A lone aspartate, set on a strand between a phenylalanine and a tyrosine, stood out in this largely hydrophobic site. The target was a response regulator, or possibly one domain of it, and the binder was a nanobody.

Target sequence: MQKSVLIIDSDQQAINNLKELLTEFDFLKVIDQCATAIEAIDKINTLKPDIVYLDTQLNNSSGFDVIDNITLSEKPVFIFTSSSNKDALKAFDYAAFDYLLKPLNKARFF

Starting nanobody: QVQLVESGGGVVQPGRSLRLSCAASGFTVSDFRMGWYRQAPGKQRELVAYIMSGGDATRYADSVKGRFTISRDNSKNTMYLQMNSLKPEDTAVYYCARASPVRGGPAYWGQGTQVTVSS

All structures and changes in binding were predictions, not measurements. Numbering runs sequentially along each chain rather than following an antibody scheme.

That aspartate, target D98, began with a hydrogen bond to binder S53. Around it, the binder's CDR1 met target F97 and R108, CDR2 covered target F92, and CDR3 reached a hydrophobic patch including target F25, F27 and F109. Each mutant was made by swapping binder residues in the incumbent, the best design so far, and was judged against it.

## Mutant 1

The thing to know about R59→Q with G105→I is that it greatly weakened the predicted interaction. In CDR2, R59 had rested against target F92 and hydrogen-bonded to its backbone, while G105 in CDR3 only grazed target F97. Glutamine may have lacked arginine's reach, but the mutant had no reliable pose to show this. The starting design stayed.

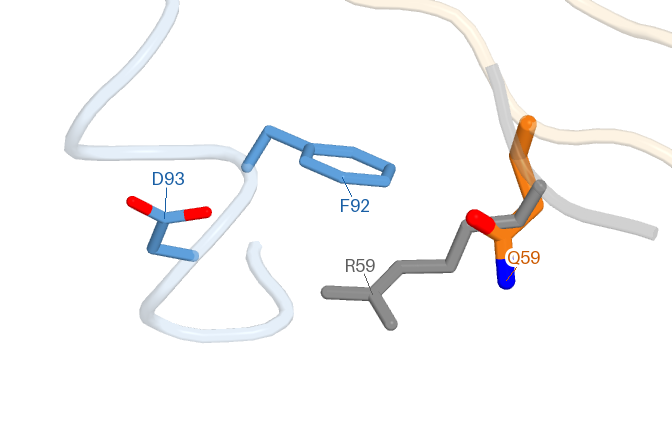
R59→Q near target F92 and D93, with the old side chain gray, the new one orange and target residues blue. Here and below, any dashes link polar atoms that lie close in one sampled model; only those that persist from model to model count as bonds in the text.

## Mutant 2

Checked in silico, M52→S with Y108→W looked like a major downgrade. M52 in CDR2 had lain against target F92 and D98, and Y108 in CDR3 against target F110. Serine offers little of methionine's nonpolar surface, a plausible cost, though the new contacts were uncertain.

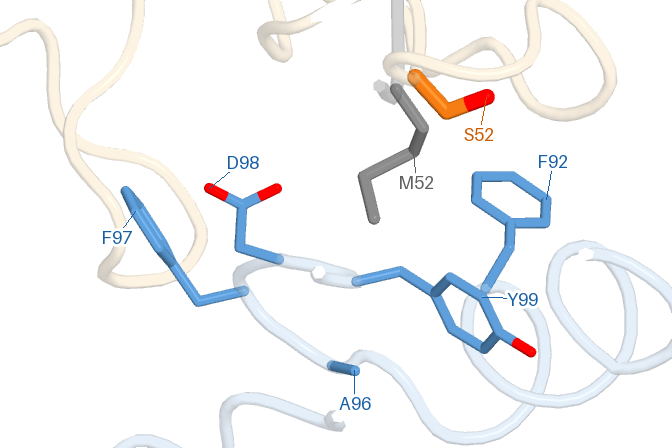
M52→S, laid onto the earlier design's pose, near target F92, F97 and D98.

## Mutant 3

As I read the prediction, R59→G with P101→F was a heavy loss for binding. Glycine removed the side chain that had held target F92. In CDR3, P101 had touched target L100 and F109 while its backbone bonded to target Y53, and a phenyl ring may have crowded that space. No dependable pose emerged, and neither swap could be blamed alone.

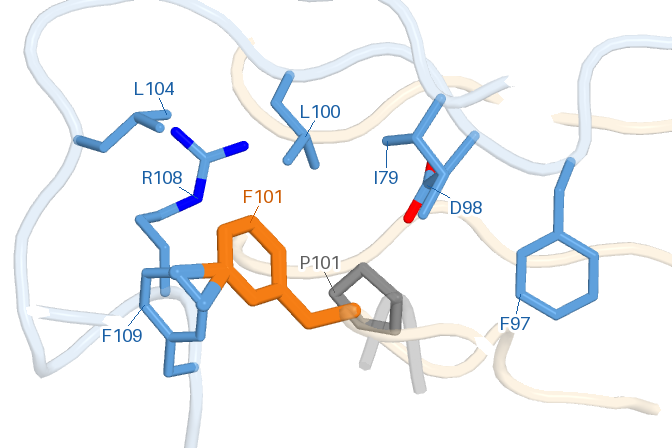
P101→F among target I79, L100 and F109.

## Mutant 4

R33→S with A57→L rendered the binder less potent in the prediction. R33 in CDR1 had lain along target F97 and bonded to its backbone, and A57 in CDR2 had touched target F92. One side chain shrank and the other grew, but without a trustworthy pose the contacts could not explain the loss.

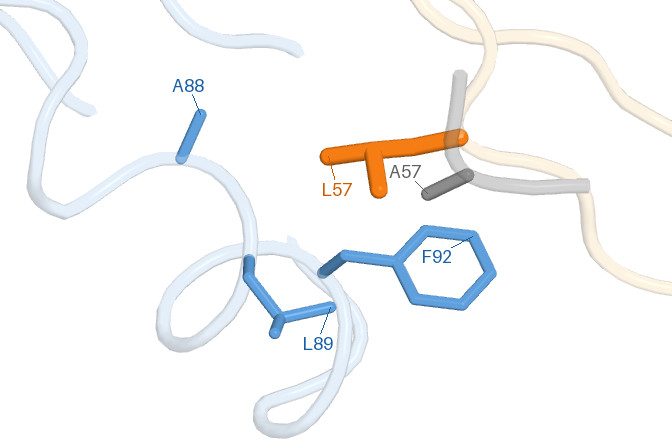
A57→L beside target A88, L89 and F92.

## Mutant 5

For R33→T with V102→I, the computed binding call was much weaker than the incumbent. Besides giving up arginine's hold on target F97, the mutant enlarged a CDR3 valine nestled among target F25, F27, L28 and F109. Even one extra carbon can spoil a snug fit, but the uncertain pose left that a guess.

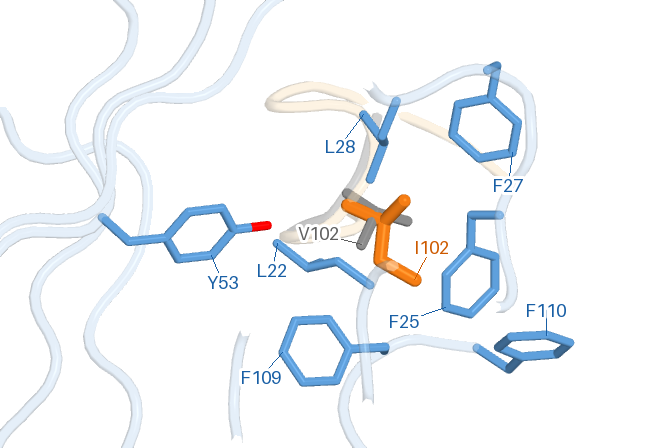
V102→I among target F25, F27, L28 and F109.

## Mutant 6

Next came F32→K with V102→T, and predicted binding worsened sharply. F32 in CDR1 had leaned on target R108, where a lysine could face charge repulsion. Threonine kept the shape of binder V102 but brought a hydroxyl to a position facing hydrophobic rings. Either might have hurt, and the mutant could not be placed reliably.

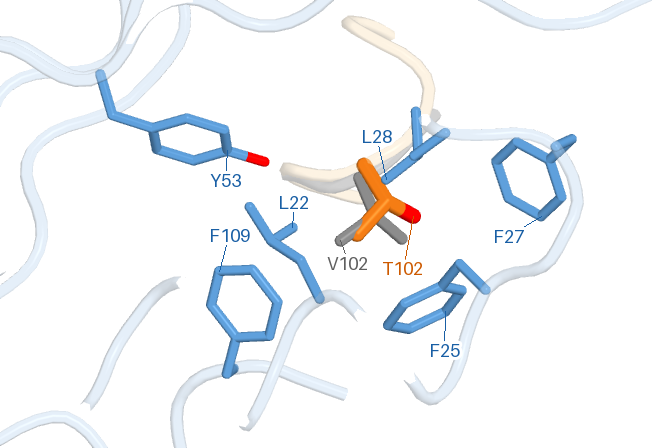
V102→T facing target F25, F27 and F109.

## Mutant 7

The thing to know about G54→V with A57→P is that it strengthened the modelled interaction. Binder G54 had made no lasting contact, whereas valine reached target N85, A88, Y99 and L101. Proline kept alanine's contact with target F92 and added target L89.

Both CDR2 swaps probably buried more nonpolar surface, and proline may also have stiffened the loop, though their contributions could not be separated. Both were carried forward in the new incumbent.

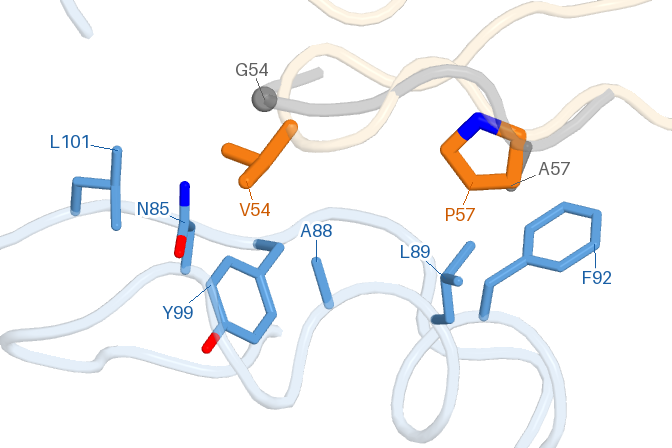
G54→V and A57→P against target N85, A88, L89, F92, Y99 and L101.

## Mutant 8

In silico, R33→F with M52→K looked like a steep downgrade. Phenylalanine could not replace arginine's side-chain hydrogen bond to the target F97 backbone. Lysine put a charge where methionine had fitted against target F92, F97 and D98. A salt bridge to that aspartate was conceivable, but no credible pose supported one.

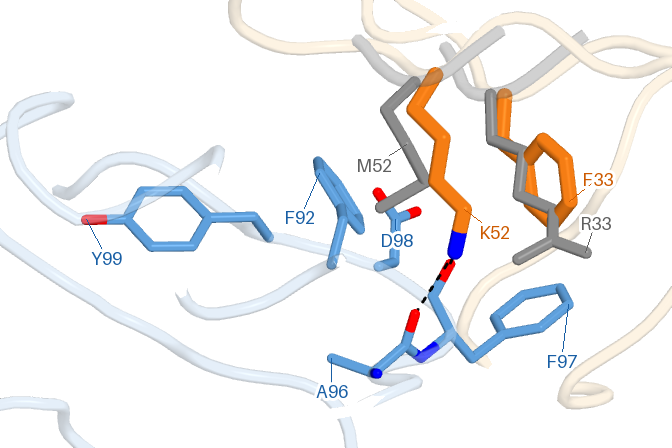
M52→K and R33→F near target F92, F97 and D98.

## Mutant 9

The way I see it, R33→T with S53→G was a predicted loss for binding. Binder T33 traded arginine's contacts with target F97 for a hydrogen bond to target D98. In CDR2, S53 had bonded to target R108 and the target Y99 backbone, and glycine kept neither link. The new bond apparently did not repay what was lost.

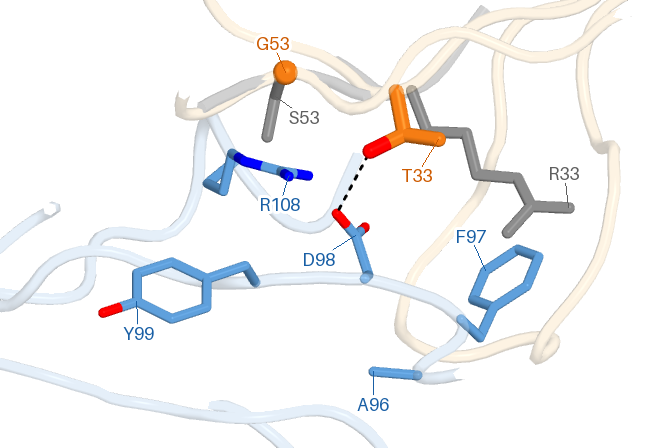
R33→T and S53→G near target F97, D98, Y99 and R108.

## Mutant 10

R59→L with A99→N rendered the binder far less potent, as modelled. Leucine spread over target A88, L89 and F92 but lost arginine's bond to the backbone. In CDR3, N99 bonded to target D98, whereas alanine had touched target F97. Elsewhere, binder M52 left target F92 and binder S53 lost its bond to target R108, suggesting that the new contacts came at the expense of the surrounding fit.

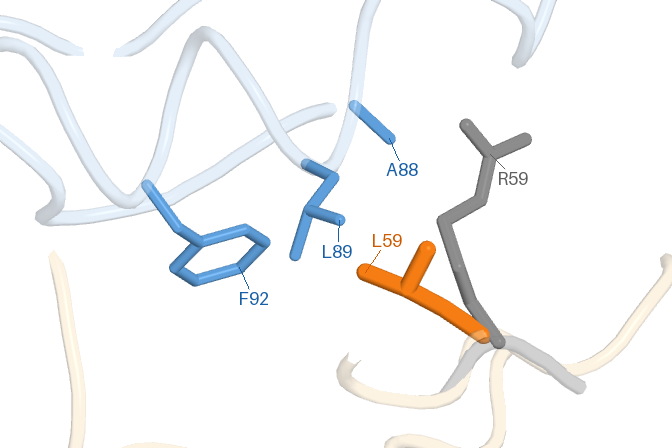
R59→L beside target A88, L89 and F92, with the old binder laid onto the new pose.

## Mutant 11

For S100→R with G104→N, the call was a large drop in predicted binding. Both CDR3 residues had only brushed the target, S100 at target F97 and F109, and G104 at target V77 and F97. Such light contacts did not explain the result, and the new pose was unresolved. Perhaps the loop needed small residues to hold its shape.

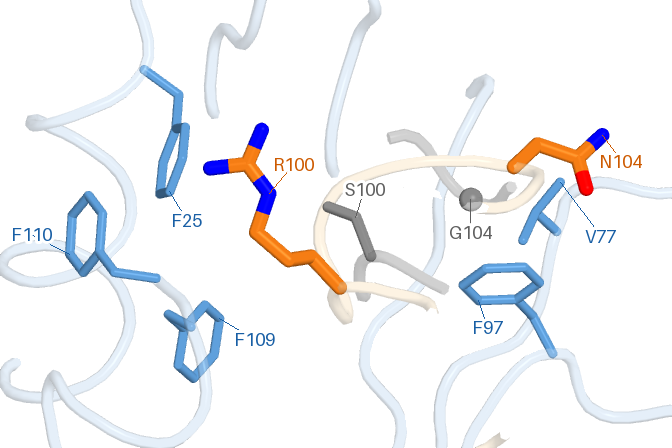
S100→R and G104→N near target V77, F97 and F109.

## Mutant 12

The consequence of F32→Y with R59→S was that computed binding worsened greatly. Tyrosine added a hydroxyl to the ring beside target R108, and serine was probably too short to reach target F92 as arginine had. The pose was unreliable. Every replacement of binder R59 had accompanied a large loss, though always alongside another swap.

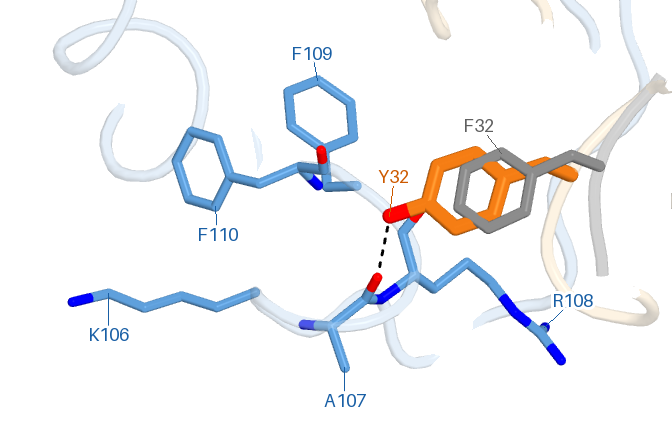
F32→Y beside target A107, R108 and F109.

## Mutant 13

The thing to know about F32→W with Y108→W is that it weakened the predicted interaction. Binder W32 kept the contact with target R108 and extended to target F109 and F110, while binder W108 met target F110 as tyrosine had. Touching more of the target did not make a better design, and the contacts left the loss unexplained.

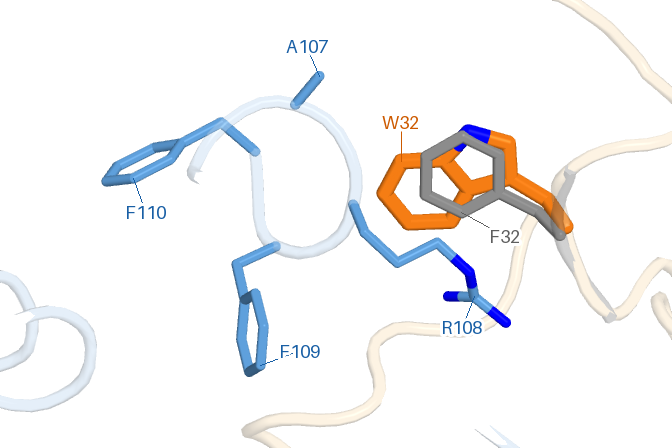
F32→W against target R108, F109 and F110.

## Mutant 14

Checked computationally, R33→K with G105→E looked like a downgrade. Lysine preserved arginine's contacts with target F97, and glutamate formed a salt bridge with target K3 where glycine had merely skimmed target F97. However, hydrogen bonds from binder S53 to target R108 and from binder R59 to the target F92 backbone disappeared. Those CDR2 losses may have outweighed the new charge pair.

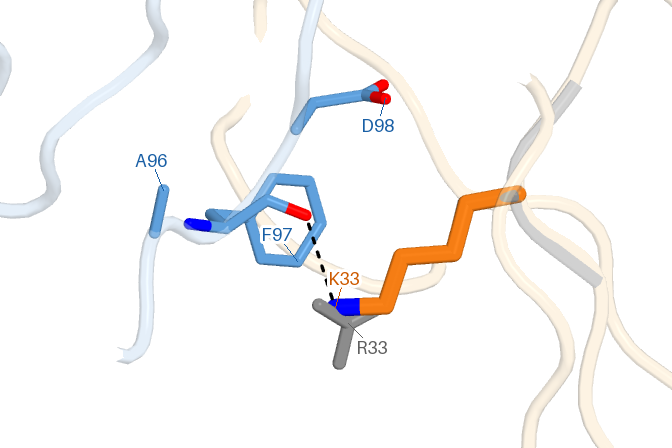
R33→K beside target A96, F97 and D98.

## Mutant 15

To my eye, F32→Y with S100→R was a severe loss for predicted binding. The swaps altered the ring against target R108 and put a long cation where serine had brushed target F97 and F109. No convincing pose resulted. Each swap had appeared in an earlier losing pair, but neither had been tested alone.

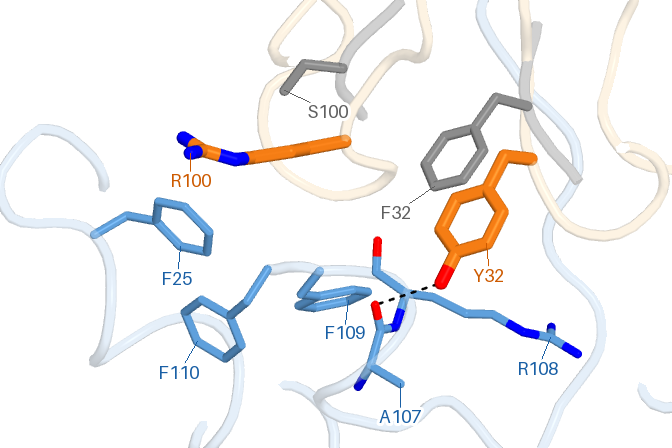
F32→Y and S100→R near target F25, R108 and F109.

## Mutant 16

R33→S with P101→V rendered the binder far more potent in the prediction. Serine gave up target F97 and hydrogen-bonded to target D98. Valine retained proline's backbone bond to target Y53 and its contacts with target L100 and F109, while adding target I79 and D98. Elsewhere, binder Y50 gained a bond to the target F97 backbone, and binder M52 reached target A88 and Y99.

Removing the long arginine may have let binder Y50 take over its role. Yet R33→S had also been part of the loss in mutant 4, so its value may have depended on its neighbours, or valine may have supplied the gain. Both swaps entered the new incumbent.

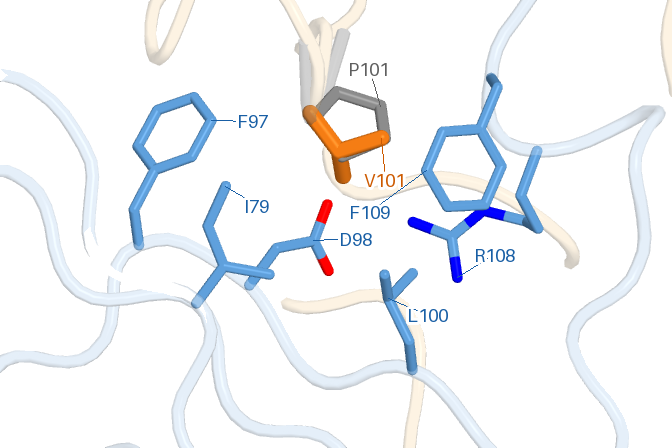
P101→V among target I79, D98, L100 and F109.

## Mutant 17

For F32→E with S100→V, the computed binding call was much weaker than the incumbent. Glutamate could in principle have paired with target R108, but it removed the ring that had rested there. Valine added a branch where serine had scarcely met target F97. With no secure pose, the cause stayed open, and the incumbent was kept.

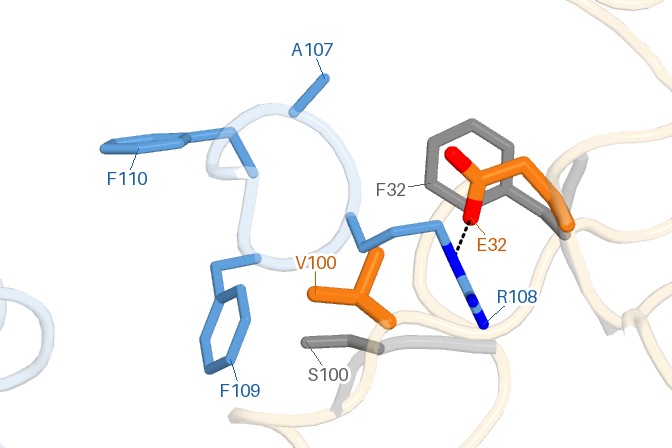
F32→E and S100→V near target R108, F109 and F110.

## The design and its target

The best design overall was mutant 16, which carried R33→S, G54→V, A57→P and P101→V and was predicted to bind far better than the start.

Final nanobody: QVQLVESGGGVVQPGRSLRLSCAASGFTVSDFSMGWYRQAPGKQRELVAYIMSVGDPTRYADSVKGRFTISRDNSKNTMYLQMNSLKPEDTAVYYCARASVVRGGPAYWGQGTQVTVSS

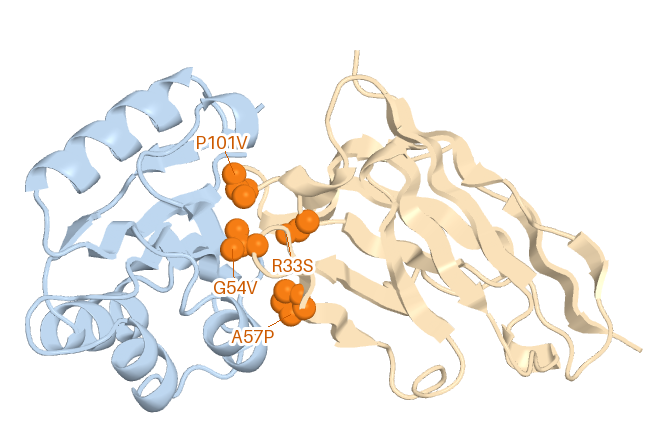
The whole final complex, with the target pale blue, the binder pale orange and the side chains that differ from the start as orange spheres.

The predictions favored compact nonpolar side chains on the target's hydrophobic patches. In CDR2, these were V54 against target A88, Y99 and L101, and P57 against target L89 and F92, with the longer binder M52 and R59 also covering target F92. In CDR3, they were V101 against target I79, L100 and F109, and V102 among target F25, F27 and L28.

Between the patches, the favored design used hydroxyl groups: binder S33 and S53 for target D98, S53 also for target R108 and the target Y99 backbone, and binder Y50 for the target F97 backbone. Phenylalanine remained the preferred residue at binder position 32, against target R108.

Because every swap came paired, advice on single positions stayed tentative. On the binder, the predictions argued against replacing F32, M52, R59 or V102, enlarging S100, G104 or G105, and putting a large ring at position 101. They also disfavored new hydrogen bonds or salt bridges that came at the cost of established CDR2 contacts.